The target is an acyl-CoA thioester hydrolase from Alteromonadaceae, or possibly one domain of it. Its site spans helices with aromatic and charged side chains, largely hydrophobic strands, and a neighbouring loop.

Target sequence: MPDSSPWQYPAPFVVSWKIQEQDIDHYQHVNNVAYLSQQENVAWQHSQSLGLSFEDYKALDRAMVIVRHELDYVKPAFREDELLCATWIVACDGRLQLTREFQYIRANTGETLYRGKTRFICVKLSSGQPARMPRPFAEVYQGAVIPATQGQ

Starting minibinder, 91 residues: MSRRFSREERERILRMLDELAAQFPEDSNQREFIESMARRAREWFEEEDDGGISKAEILFILRVLLLGAKFQYGLSDEAFARGRRLLEELS

The two are predicted to dock like this:
């Protein structure tokens, strides 16, 4: 068994991603938009695993939208690579802002290919105007903040 | 109220996305984001045919991505409102 985890934090939420031709740019590497699209997929699946459905967002007229990201393209990924794509909620103020980190590794080597840090704000789905997180969202997201980043 | 997209409804969504993409320079990240929305919409429509995703879920995801286009990529208020109206009409 490996003696250490390849992950920057414990307890990641992980989605597997097999690199396909549509993910590849002219240079035969995964293009930058594909990495970002996968962040959205992983974040959405994580929220669903925590019990938040699109019906909850719709009923409460809320969405979480990206306002900032910091991305590191550490190493290229290629066609037929299998990536393990992790996310963590690293901060949530329970009112407006949620911060996630992402790390993608090559499944067969454990080497990091990509890191992301993304800040979201809560808005009204109907208008896009900033709005407070409803209590159910705040409770779920704050409860999911990983211990390693609490108090920092 | 149909639980699945008609062919005409799918075409309206894709045309709307093409029109939004055209507001940005051809090689811009902004245009690529919206063109990626269109590619993903086509994949989701195929997934809907197989029962893997619902019309309601596709509409919700598109509404969230449209907000991203406004906040992250500077889509105009007018273009955002047009896109939002179409997605609401199809709900």
């Amino acid at each position: 068994m490996p003696d250490s985890s390849p992950w920057q934090y414990p307890a990641p939420f992980v989605v597997s991603w097999k690199i396909q031709e549509q993910d590849i740019d002219h240079y035969q590497h995964v293009n930058n938009v594909a990495y970002l699209s996968q962040q959205e997929n992983v974040a959405w699946q994580h929220s669903q695993s925590l019990g938040l459905s699109f019906e909850d967002y719709k009923a409460l007229d809320r969405a979480m939208v990206i306002v900032r990201h910091e991305l590191d393209y550490v190493k290229p990924a290629f066609r037929e690579d299998e990536l393990l794509c992790a996310t963590w909620i690293v901060a949530c103020d329970g009112r407006l802002q949620l911060t996630r980190e992402f790390q993608y590794i090559r499944a067969n080597t454990g080497e990091t290919l990509y890191r992301g840090k993304t800040r979201f704000i809560c808005v009204k789905l109907s208008s896009g105007q900033p709005a407070r997180m409803p209590r159910p969202f705040a409770e779920v997201y704050q409860g999911a903040v990983i211990p390693a980043t609490q108090g920092q | 109220m149909s639980r699945r997209f008609s062919r005409e409804e799918r075409e309206r969504i894709l045309r709307m996305l093409d029109e939004l993409a055209a507001q940005f320079p051809e090689d811009s990240n902004q245009r690529e984001f919206i063109e990626s929305m269109a590619r993903r919409a086509r994949e989701w429509f195929e997934e809907e045919d197989d029962g893997g995703i619902s019309k309601a879920e596709i509409l919700f995801i598109l509404r969230v991505l449209l907000l991203g286009a406004k906040f992250q990529y500077g889509l105009s208020d007018e273009a955002f409102a047009r896109g939002r109206r179409l997605l609401e009409e199809l709900s």

Each round makes one or more swaps in the incumbent, the best design so far. All structures and binding effects are computed, not measured, and may be mistaken.

Tyr73, in the binder's third helix, grazes the target's Leu36. Is Y73M a good idea or a bad idea for binding? A bad idea: predicted binding drops, and the swap is discarded. The variant has no reliable placement on the target. So faint a contact does little to explain the loss.

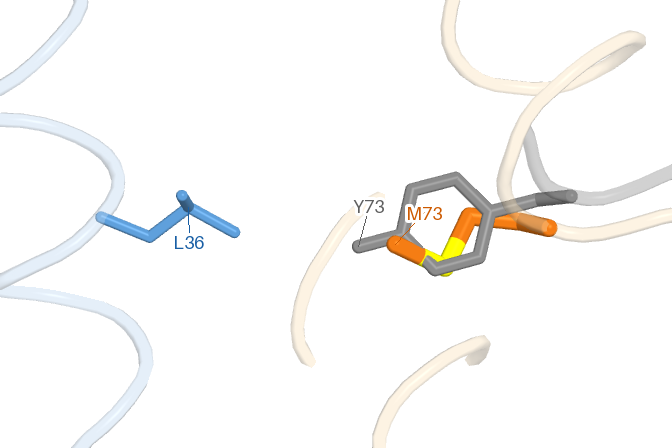
Y73M near the target's Leu36, with the old side chain gray, the new one orange and target residues blue. Dashes in these pictures mark polar contacts in a single prediction; the text goes by what most predictions agree on, which may be fewer bonds.

Next door, the binder's Gln72 brushes the target's Ile66 through His69. Does Q72H make this a better binder? No, it is predicted to be a worse one, with an uncertain pose, so Gln72 stays. A rigid ring may fit this strand less easily than a flexible amide.

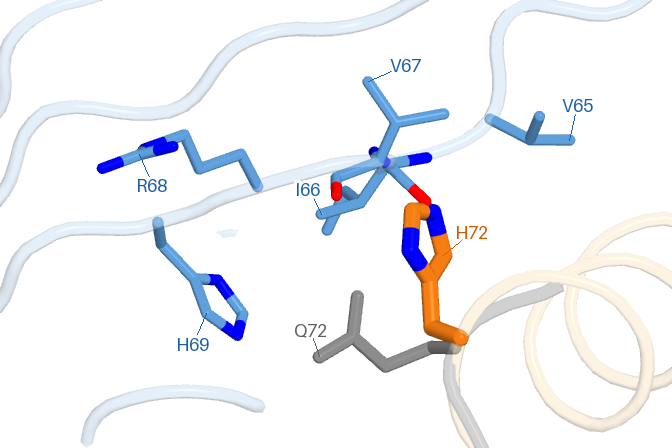
Q72H overlaid on the earlier pose, beside target residues Val65 through His69.

Leu67, also in the third helix, rests against the target's Val65 and Leu125. Is L67F likely to make the binder stickier? No, likely less sticky, and the incumbent stands. No dependable pose emerges. Phenylalanine is still hydrophobic, so its greater bulk may be the trouble.

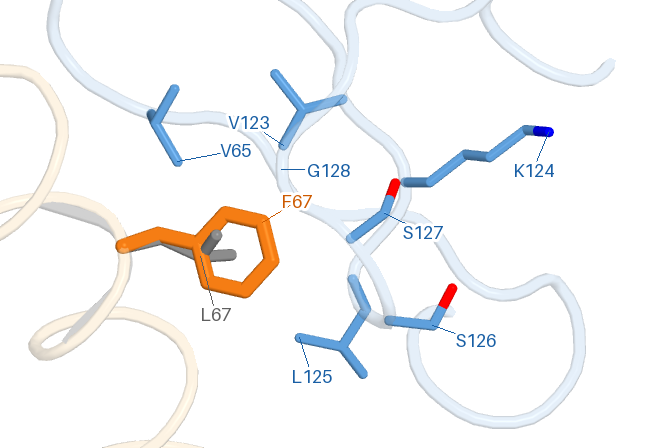
L67F overlaid on the earlier pose, near the target's Val65 and Leu125.

Glu32, in the binder's second helix, lies against the target's Val33. If the incumbent acquires E32L, which way would binding move? Upward, most likely, and the swap is kept. Leu32 makes no lasting target contact, so the contacts leave the gain unexplained. Removing a charge beside a hydrophobic side chain may help.

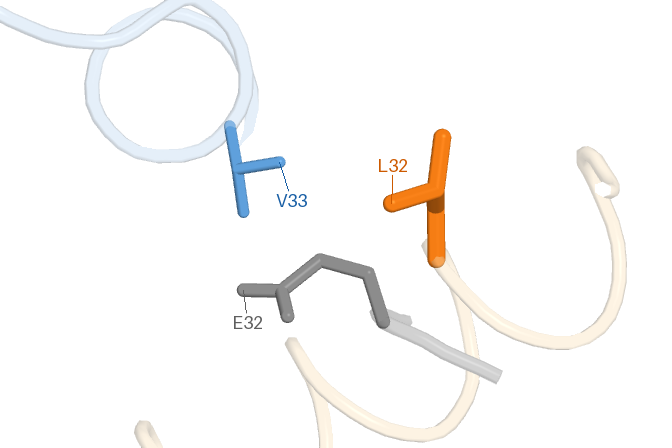
E32L beside the target's Val33.

The binder's Glu57 touches the target's Trp44 and Phe54, while its Leu67 still meets Val65 and Leu125. Are E57M and L67V together a good idea or a bad one? A bad one: predicted binding falls sharply, and neither is kept. The pose becomes unreliable. Valine is a poor helix former and may distort this stretch, but either swap could be responsible.

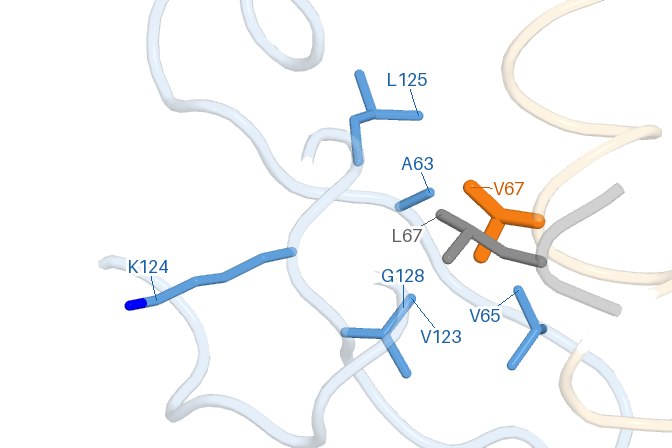
L67V near the target's Val65 and Leu125.

Arg84, in the binder's fourth helix, hydrogen-bonds to the backbone of the target's Ser126. Does R84L make a better binder? No, a worse one by prediction, so arginine remains. Leu84 only skims the target's Leu125 and Ser126. Its side chain cannot donate a hydrogen bond, which probably accounts for the loss.

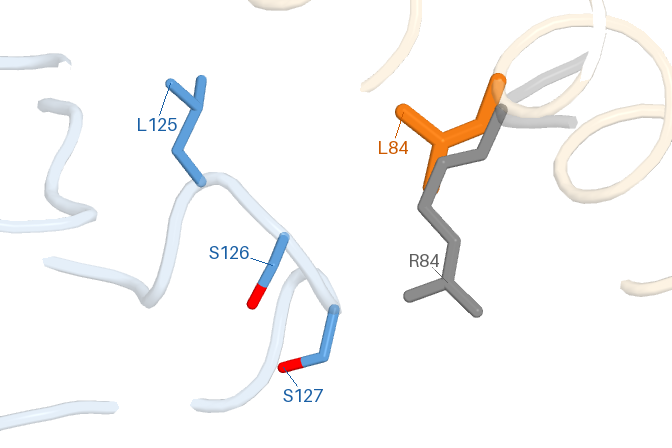
R84L beside the target's Leu125, Ser126 and Ser127.

The binder's Arg40, in the second helix, touches the target's Ser37 and forms a salt bridge with its Glu40. The binder's Phe60, in the third, nestles among the target's Trp44, Phe54, Tyr57, Lys58 and Leu125. Are R40N and F60L likely to make it stickier? No, likely far less sticky, and both are dropped. No trustworthy pose remains. A positive charge and an aromatic ring disappear together, so their costs cannot be separated.

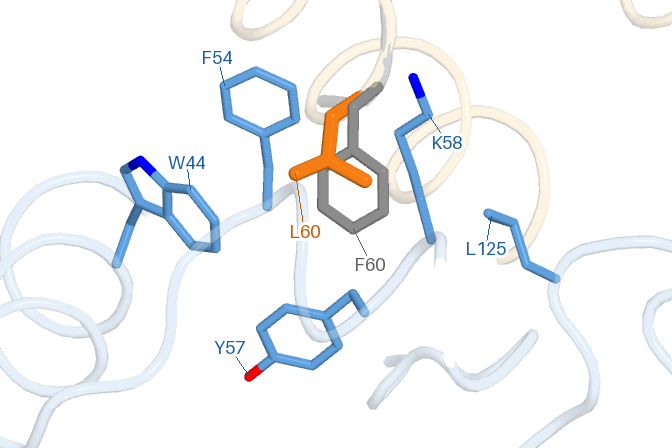
F60L overlaid on the earlier pose, among the target's Trp44, Phe54, Tyr57, Lys58 and Leu125.

Suppose that same salt-bridging arginine and nestled phenylalanine undergo R40H and F60S instead. Where would binding go? Steeply downward, most likely, leaving the incumbent in place. The placement is again uncertain. Histidine is short and mostly neutral, and serine cannot fill an aromatic pocket, so both roles probably go unfilled.

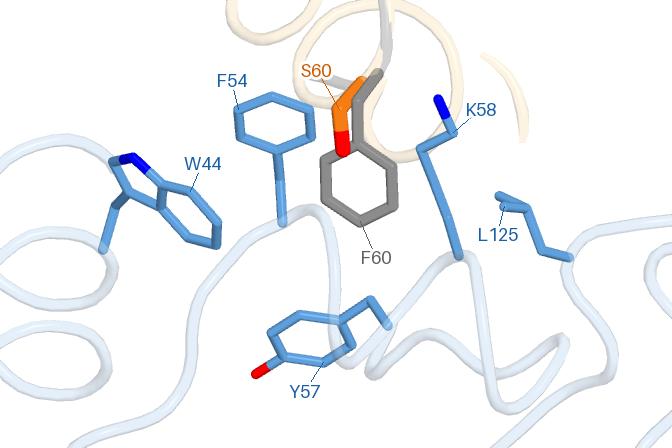
F60S overlaid on the earlier pose, among the target's Trp44, Phe54, Tyr57, Lys58 and Leu125.

Ile61, in the binder's third helix, leans on the target's Trp44. Good idea or bad idea, I61R? Good idea: predicted affinity rises greatly, giving a new incumbent. Arg61 keeps the tryptophan contact and adds a salt bridge to the target's Glu40. Its long stem and charged tip seem well suited to an aromatic ring beside an acid, although binder hydrogen bonds to the target's Ser37 and His69 are lost.

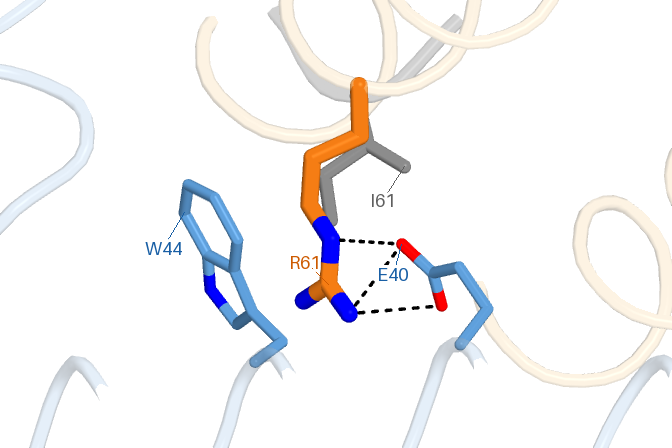
I61R beside the target's Glu40 and Trp44.

The binder's Ser36 touches the target's Leu36 and hydrogen-bonds to Ser37. Its Phe60 fills the aromatic pocket, its Arg63 meets the target's Leu125, and its Leu65 meets the target's Glu40. Do S36T, F60H, R63I and L65S make a better binder? No, a worse one is predicted, and all are set aside. On the binder, Thr36 shifts to the target's Val33, Ile63 holds on to Leu125, and Ser65 hardly reaches the target. His60 retains only the target's Phe54 and Leu125. A poorly filled pocket is a plausible cause, though no swap is isolated.

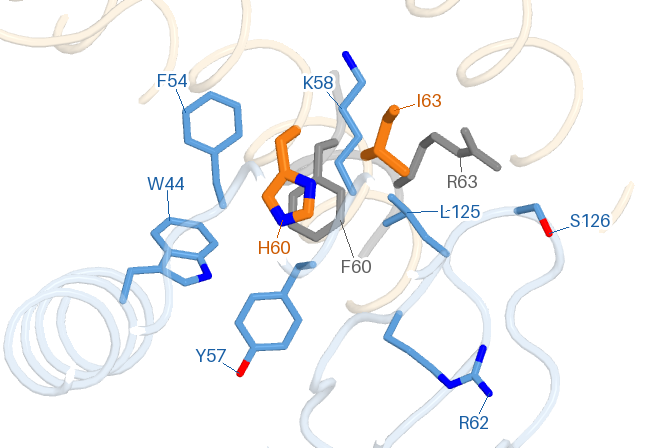
F60H and R63I near the target's Trp44, Phe54, Tyr57 and Leu125.

The binder's Leu32 now contacts the target's Asn32, Val33 and Leu36. Is L32Y likely to make it stickier? No, likely unchanged, so leucine stays. The pose shifts, and Tyr32 hydrogen-bonds to the backbone of the target's Gln22 while touching Asn31, Val33 and Ala34. Binder contacts with the target's Leu36 disappear, so gains and losses may cancel.

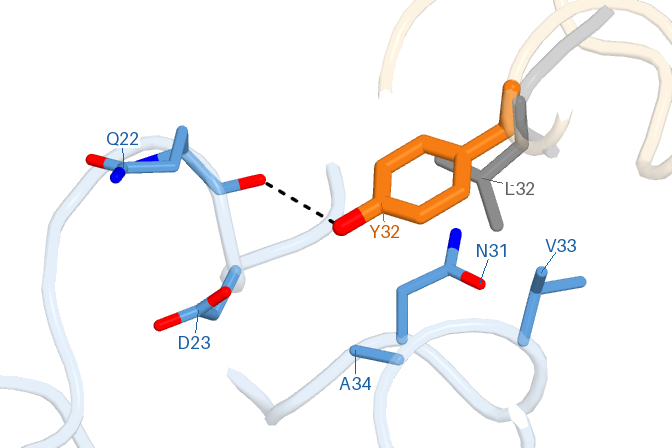
L32Y near the target's Gln22, Asn31, Val33 and Ala34, with the old binder overlaid on the new pose.

The binder's Leu67 sits against the target's Val65, and its Gly68 just reaches Val65 and Ile66. With L67A and G68E, which direction would binding take? Upward, most likely, and both carry forward. Ala67 makes only glancing contacts, while Glu68 lies along the target's Val65 and Ile66 and hydrogen-bonds to the latter's backbone. The binder's Gln72 also gains a backbone bond, to the target's Val67, though its Leu32 loses contact. Trimming one side chain may let its neighbour reach the strand, but the credit belongs to the pair.

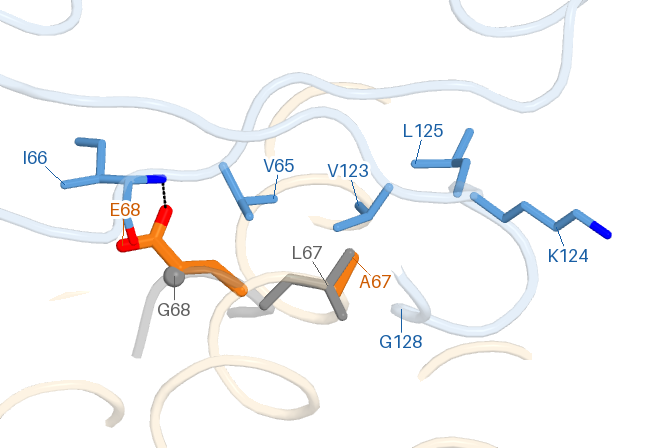
L67A and G68E beside the target's Val65, Ile66 and Leu125.

The binder's Glu43 has no persistent target contact, and its Ala56 touches the target's Phe54. Its Ala67 grazes the strands and loop, and its Glu68 holds the target's Val65 and Ile66. Are E43A, A56S, A67W and E68Q a good idea or a bad one? A bad one: predicted binding drops, and none survives. Ala43 stays out of contact, Ser56 adds a hydrogen bond to the target's Lys58, and Gln68 keeps the Ile66 bond but loses Val65. Trp67 hydrogen-bonds to the target's Leu125 backbone and lies along the loop. The pose shifts, and contacts elsewhere rearrange. Bulk at binder position 67 is again a suspect, though the other swaps may contribute.

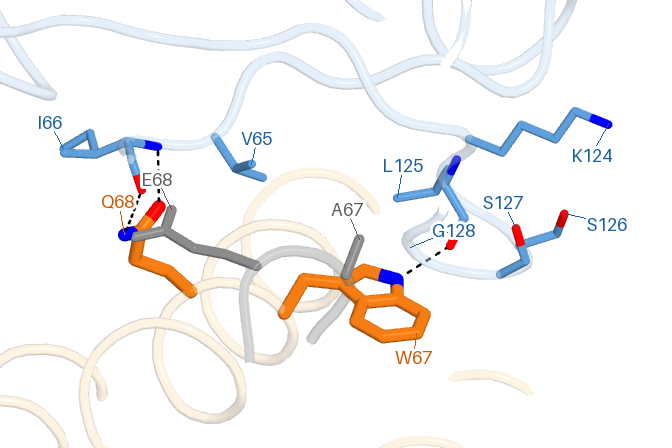
A67W and E68Q near the target's Val65, Ile66, Leu125 and Gly128.

The binder's Glu43 and Asp77 have no regular target partners. Its Trp44 rests on the target's Glu40, and its Gln72 bonds to the target's Val67 backbone. Do E43Y, W44K, Q72S and D77A make a better binder? Yes, by prediction they do, and all join the incumbent. Tyr43 touches the target's Gln22, Val33, Ala34 and Ser37, hydrogen-bonding to Asn31 and the Gln22 backbone. Lys44 forms a salt bridge with the target's Glu40, Ser72 bonds to its Ile66 backbone, and Ala77 stays clear. The binder's Arg61 also engages the target's Glu40 and Asn41. The tyrosine's reach and the added positive charge look helpful, but neither is tested alone.

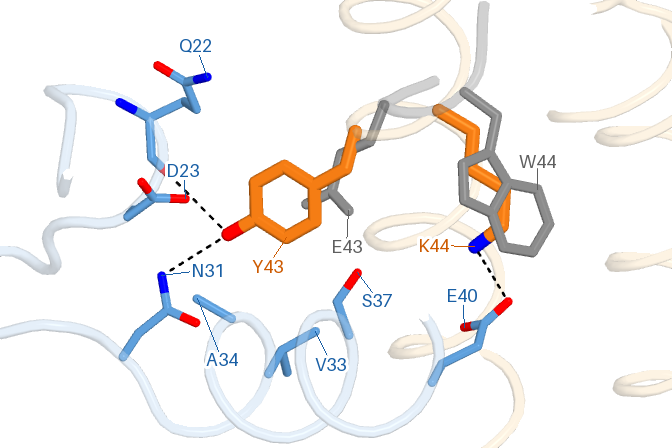
E43Y and W44K near the target's Gln22, Asn31, Val33 and Glu40.

Phe5, in a binder loop, makes no sustained target contact, while the binder's Arg63 lies against the target's Leu125. Are F5L and R63M likely to make it stickier? No, likely about the same, so neither is adopted. Leu5 remains out of contact and Met63 keeps Leu125. Methionine probably stands in for arginine's hydrocarbon stem.

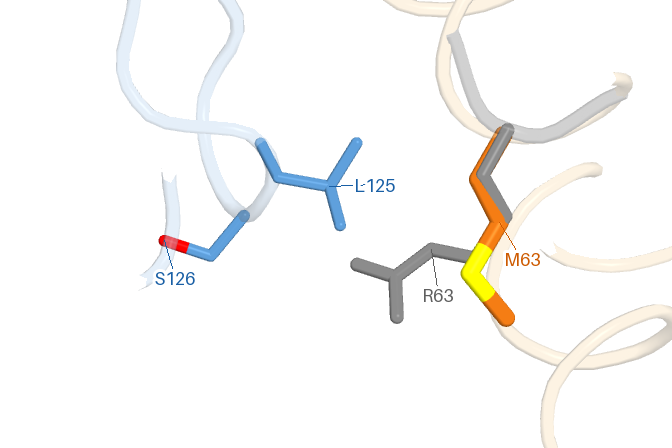
R63M beside the target's Leu125 and Ser126.

The best design carries E32L, E43Y, W44K, I61R, L67A, G68E, Q72S and D77A. It is predicted to bind far better than the start, with a confidently modelled interface.

Final sequence: MSRRFSREERERILRMLDELAAQFPEDSNQRLFIESMARRARYKFEEEDDGGISKAEILFRLRVLLAEAKFSYGLSAEAFARGRRLLEELS

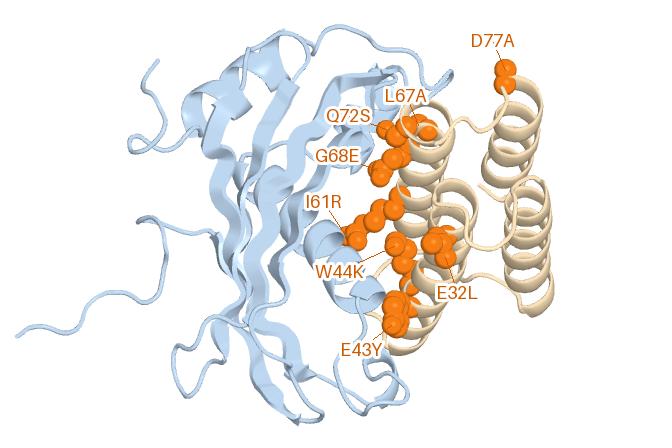
The final complex, with the target pale blue, the binder pale orange and side chains that differ from the start as orange spheres.

The predictions favor positive charge around the target's Glu40, supplied by binder Arg40, Lys44 and Arg61. The clearest single-swap evidence is for Arg61, which also reaches the target's Trp44. They favor phenylalanine at binder position 60, in the pocket lined by the target's Trp44, Phe54 and Tyr57, although its replacements always come with other swaps.

Along the target's strands, they favor a small residue at binder position 67, with Glu68 and Ser72 bonding to the backbone and Phe71 covering the target's Val65, Val67, Ile121 and Pro130. Elsewhere they favor binder Tyr43 reaching toward the target's Gln22 and Asn31, and a hydrogen-bond donor such as Arg84 for the target's Ser126 backbone. Leucine or tyrosine suits binder position 32, and position 63 appears to tolerate methionine.

On the binder, the predictions argue against bulky rings at 67, histidine at 72, methionine at 73, leucine at 84, and giving up Arg40 and Phe60 together.